# Side-chain swaps in a minibinder against a Burkholderia EnvC family protein

The target is a murein hydrolase activator EnvC family protein from Burkholderia.

Target sequence: MNWKMIPLLMAVVGSNVAHARSAAPPSAAPAELESPCVRRATGLSQGRSPDFMWPVQGELSSPPGRDRGIDIAGDVGAPVKAAADGVVVYAGSDLRGYGRLIIVRHDDVFLTAYANNRTMLVKEGDKVHKGQVIAELGRSGDGDARLHFEIRRGGYAVDPLIYLPARTTS

Starting binder sequence: MSLYEKLKAVYREIKKESPKNQKGLYDFLISLHQGNIDESSLIEIIRKNFPDKAEEYIEKVSKVFEEMQ

All structures and binding effects described here are computed, and none has been measured.

## Round 1: Y26R/I30Y

Y26R/I30Y, in binder helix 2, is predicted to be strongly deleterious. Y26 originally lies against target L95, Y98 and L101 and hydrogen-bonds to E150, while I30 meets target I103 and R152. The variant cannot be placed reliably. Added charge or bulk may disrupt this partly hydrophobic surface, but the swaps cannot be judged separately. The starting design remains the current lead.

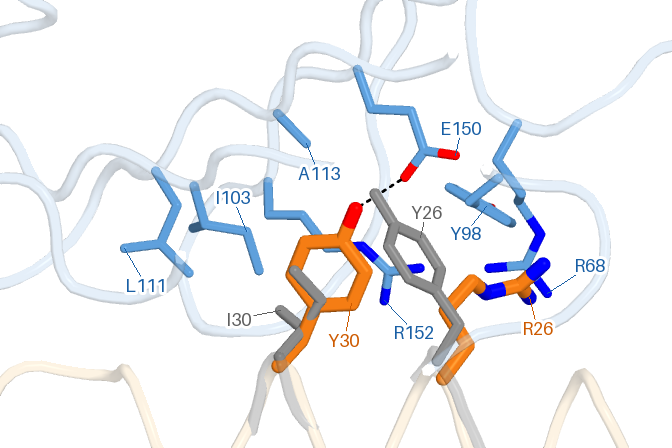
Y26R/I30Y near target Y98, I103, E150 and R152, with old side chains gray, new ones orange and target residues blue. In every panel, a dashed line is a polar contact in that particular model; some don't hold up in repeat predictions, and the text doesn't count them.

## Round 2: L29R

With L29R in helix 2, the binder is expected to be weaker. Arginine keeps leucine's contact with target Y90 and reaches L95, but binder Q22 and L25 lose L95, and Q22 loses its hydrogen bond to the target G97 backbone. New contacts with target R96 and L111 apparently do not compensate. The swap is dropped.

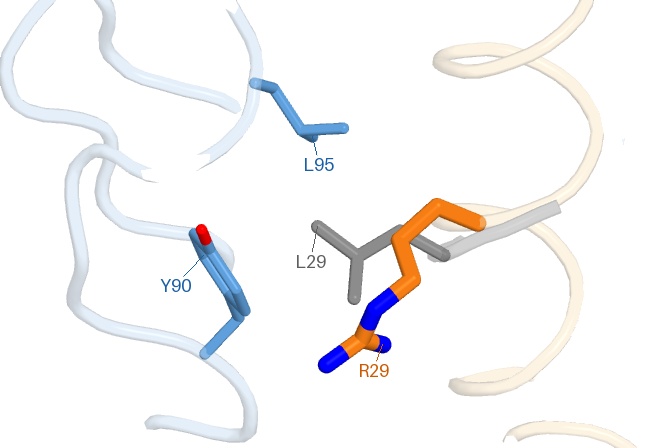
L29R beside target Y90 and L95.

## Round 3: Y4K/I30V

Y4K/I30V is predicted to be neutral. Position 4, in helix 1, only grazes the target, at E124 before and V89 after. V30 still meets target I103 and R152, suggesting that a smaller aliphatic group suffices. Neither swap is kept.

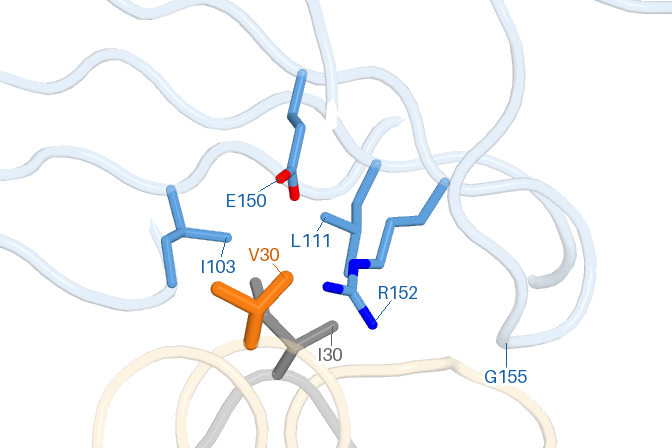
I30V near target I103, L111 and R152.

## Round 4: Y11A

Y11A, in helix 1, is expected to give a weaker binder. Tyrosine brushes target D94 and L95, whereas alanine makes no lasting contact. Binder Q22 also loses its bond to the target G97 backbone, although contacts form with target L95, R96 and L111. The ring may help seat the neighbouring helix, and Y11 stays.

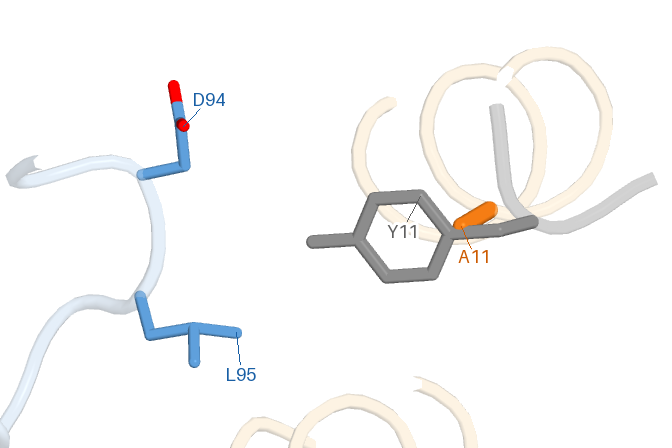
Y11A beside target D94 and L95.

## Round 5: I30L

The predicted effect of I30L is neutral. Leucine, like isoleucine, rests against target I103 and R152, so the branching pattern seems to matter little. The current lead is unchanged.

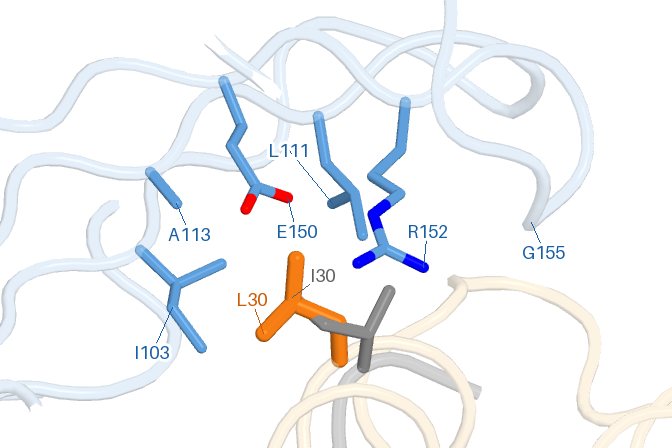
I30L near target I103, L111 and R152.

## Round 6: I30Q

I30Q is predicted to be deleterious. Glutamine retains target I103 and R152 and adds a hydrogen bond to E150. That bond probably fails to repay the cost of taking an amide out of water where aliphatic groups fit. I30 is retained.

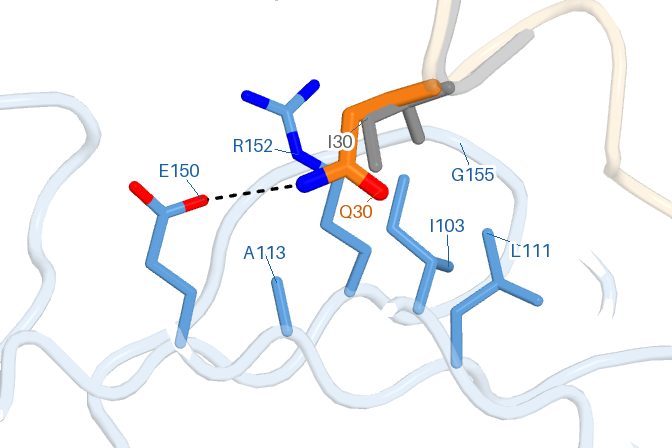
I30Q near target I103, E150 and R152.

## Round 7: K23A

K23A, in helix 2, is predicted to be neutral. Lysine and alanine both only skim target Y98, so the long, charged side chain appears to contribute little here. The swap is not adopted.

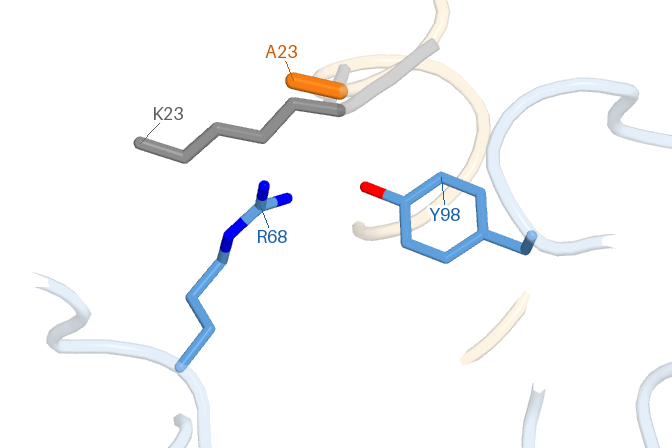
K23A near target R68 and Y98.

## Round 8: I30V

On its own, I30V is expected to be neutral. Valine keeps target R152 but here falls short of I103, with no evident cost. The current lead keeps isoleucine.

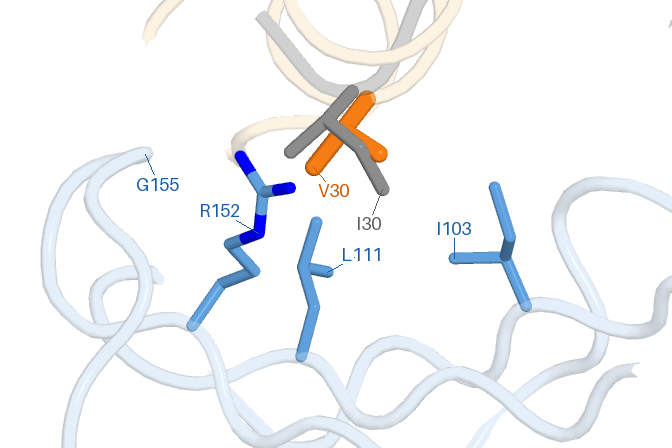
I30V near target I103, L111 and R152.

## Round 9: Q34M

Q34M, in the loop after helix 2, is predicted to be neutral. Methionine preserves contact with target G154 and G155, gives up the hydrogen bond to the G155 backbone and gains L111. The hydrophobic gain may offset the polar loss. Q34 stays.

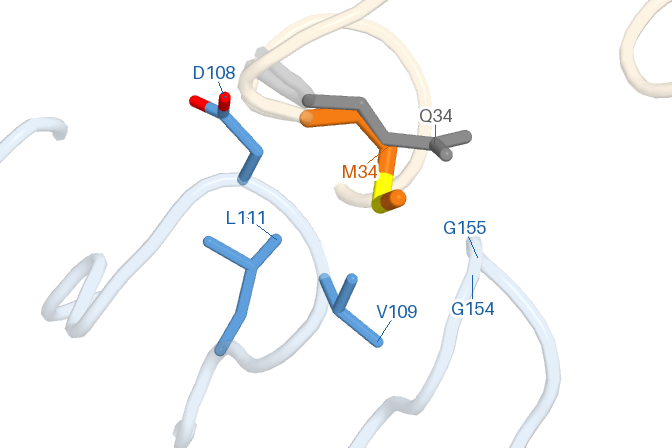
Q34M near target L111, G154 and G155.

## Round 10: L29A

L29A is expected to make a weaker binder. Leucine sits against target Y90, whereas the alanine variant has no dependable binding position. Together with L29R, this suggests a need for a sizeable nonpolar group beside that ring. The swap is discarded.

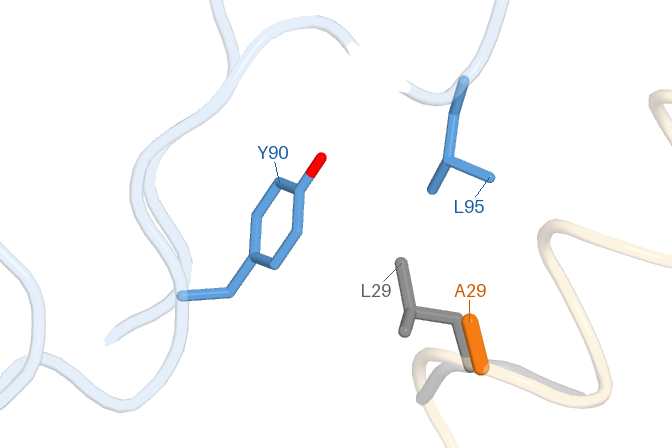
L29A beside target Y90 and L95.

## Round 11: K23E/Y26A

Together, K23E/Y26A is predicted to be neutral. E23 contacts target R68, while A26 keeps target L95 and Y98 but loses L101 and E150. Binder Q22 and L25 release target L95, and Q22 loses its bond to the R96 backbone. Meanwhile, binder K8 forms a salt bridge with target D94, and Y11 engages the D94 backbone and L95. These gains may compensate for the missing ring. Neither swap is carried forward.

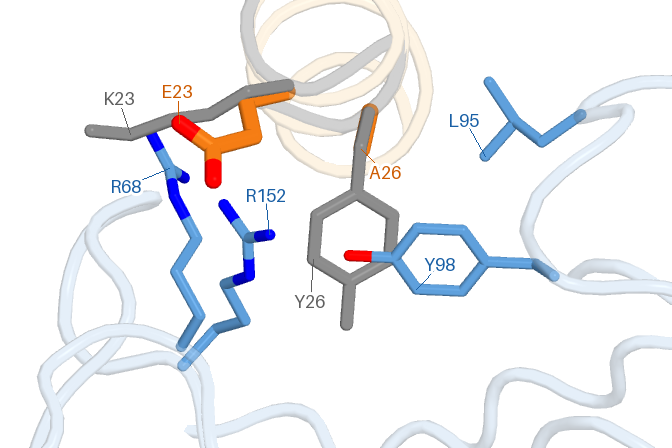
K23E/Y26A near target R68, L95, Y98 and R152, with the old binder laid onto the new pose.

## Round 12: K6W/K48Y

K6W/K48Y is predicted to be beneficial. Position 6, in helix 1, has no stable target contact with either residue. In helix 3, K48 likewise has none, but Y48 lies along target E34, S35 and P36. Binder D27 also gains a salt bridge with target R68. An aromatic ring against a proline-containing loop is a plausible cause, though neither swap is isolated. Both enter the current lead.

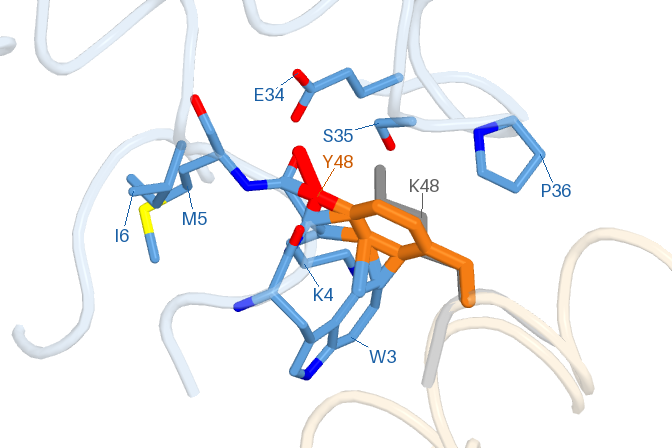
K48Y near target E34, S35 and P36, with the old binder laid onto the new pose.

## Round 13: K23M

With K23M, a much weaker binder is expected. Lysine lightly touches target G65, R68 and Y98; methionine settles against R68, and the binder shifts. Since alanine was tolerated earlier, lost charge alone is an unlikely cause, and the contacts do not explain so large an effect. K23 stays.

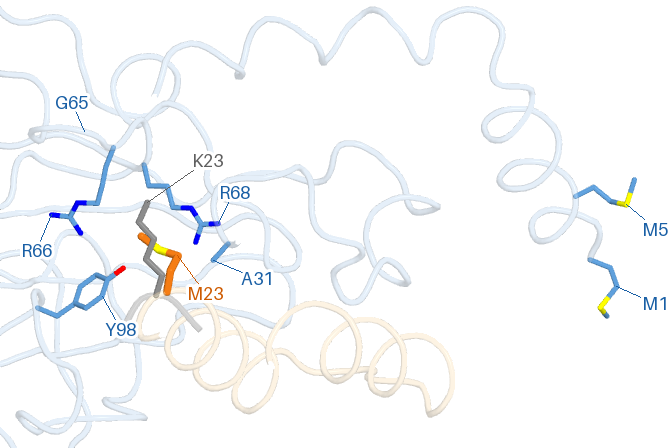
K23M near target G65, R68 and Y98.

## Round 14: L29I/Y48D

L29I/Y48D is predicted to be strongly deleterious. In the current lead, L29 meets target Y90 and Y48 covers target E34 to P36, but the variant has no reliable placement. Isoleucine may fit Y90 poorly, or aspartate may lose the ring's contacts while bringing negative charge near target E34. Both swaps are dropped.

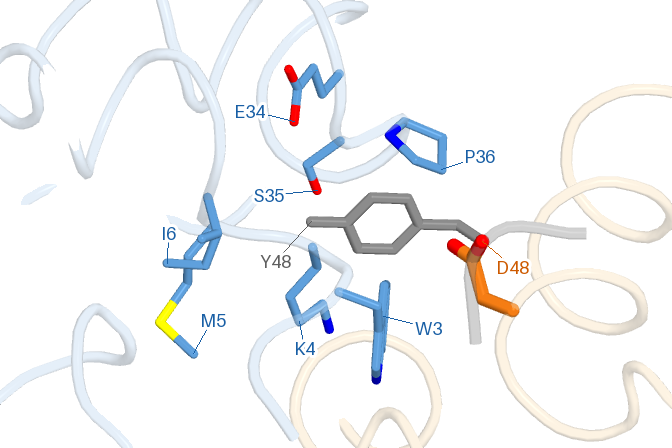
Y48D near target E34, S35 and P36, with the variant laid onto the earlier design's pose.

## Round 15: S41H

S41H, in helix 3, is expected to yield a stronger binder. Serine hydrogen-bonds to target R40, whereas histidine lies against target G155 and Y156. The binder shifts, and I30 loses target I103. The flat imidazole probably suits the exposed glycine backbone and neighbouring tyrosine. H41 joins the current lead.

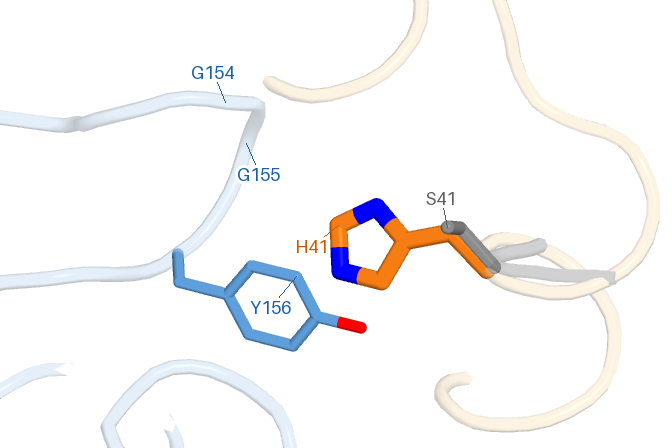
S41H near target G154, G155 and Y156, with the old binder laid onto the new pose.

## Round 16: K23R

The prediction for K23R is neutral. Lysine forms a salt bridge with target D67 in this model, whereas arginine lies against the like-charged target R68. Added contact may balance the less favorable charge pairing. The current lead is unchanged.

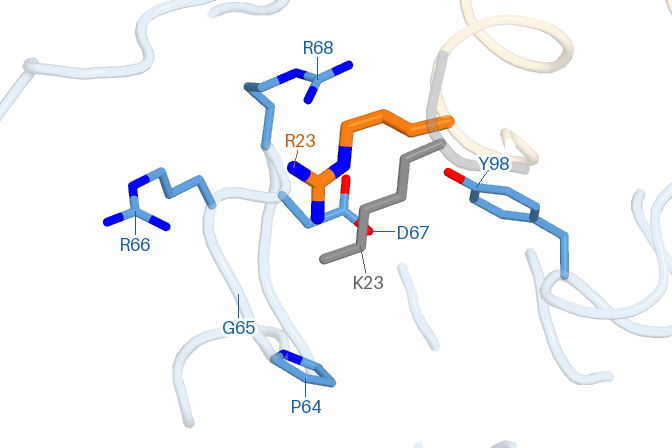
K23R near target D67, R68 and Y98.

## Round 17: E66N

E66N, in helix 4, is predicted to be neutral, as fits a position where neither side chain has sustained target contact. It is not kept.

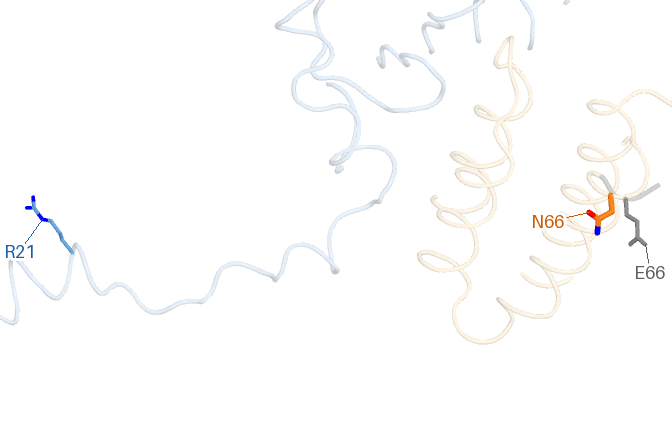
E66N shown with target R21.

## Round 18: G35E

G35E, in the loop after helix 2, is predicted to be beneficial. Glycine scarcely reaches target R105 and D108, while glutamate contacts both and forms a salt bridge with R105. The binder H33 backbone also gains a hydrogen bond to R105. Pairing with the arginine seems to outweigh any repulsion from D108. E35 is carried into the current lead.

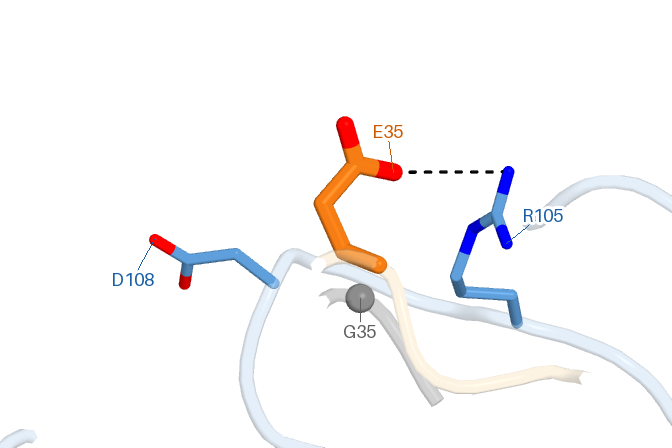
G35E beside target R105 and D108.

## Round 19: D27V

D27V, in helix 2, is expected to give a far weaker binder. Aspartate touches target C37 and forms salt bridges with R68 and R152. Valine only grazes R152, and the binder shifts, suggesting that the carboxylate anchors this helix between the arginines. D27 is retained.

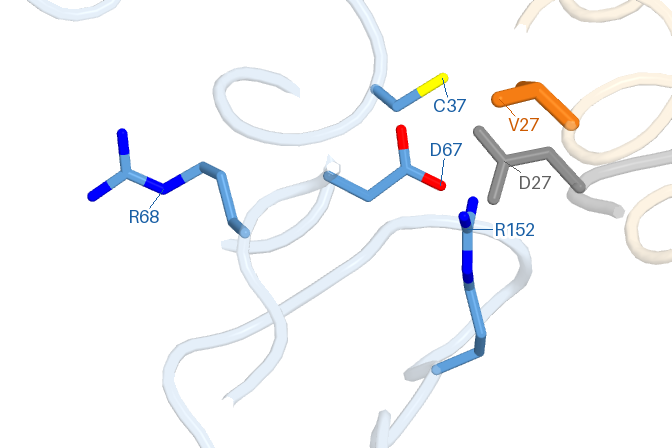
D27V near target C37, R68 and R152.

## The final design and what the target favors

The best design overall carries K6W/G35E/S41H/K48Y. It is predicted to be a much stronger binder than the starting design, with a confidently modelled interface.

Final binder sequence: MSLYEWLKAVYREIKKESPKNQKGLYDFLISLHQENIDESHLIEIIRYNFPDKAEEYIEKVSKVFEEMQ

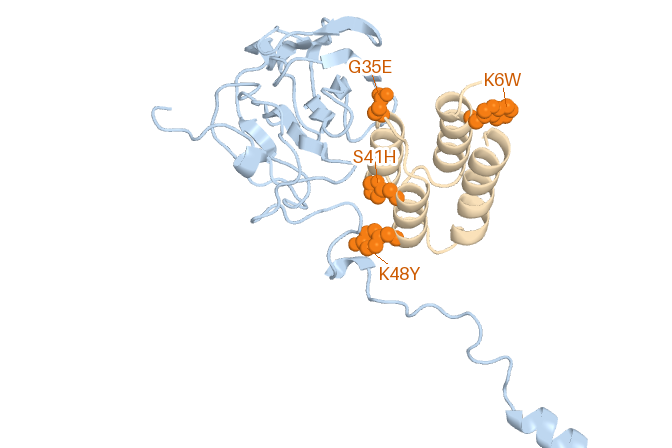
The final complex, with the target pale blue, the binder pale orange and side chains that differ from the start as orange spheres.

The predictions favor acidic side chains facing the target's arginines: binder D27 between R68 and R152, and E35 against R105. They also favor leucine at binder position 29, against target Y90, and an aliphatic residue at 30, against target I103 and R152, where isoleucine, leucine and valine perform similarly.

On helix 3, rings appear well suited: H41 against target G155 and Y156, and Y48 against target S35 and P36, although Y48 is introduced only together with W6. Binder Y11 is worth keeping despite its light contact. Y26 spans target L95, Y98, L101 and E150, but alanine is tolerated there alongside K23E. Binder K15, Q22 and H33 hydrogen-bond to the target backbone, and E44 to target Y156, though their importance is untested.

The predictions disfavor valine at binder position 27, arginine or alanine at 29, glutamine at 30, alanine at 11 and methionine at 23, as well as the pairs Y26R/I30Y and L29I/Y48D. An extra hydrogen bond or contact does not by itself ensure stronger predicted binding.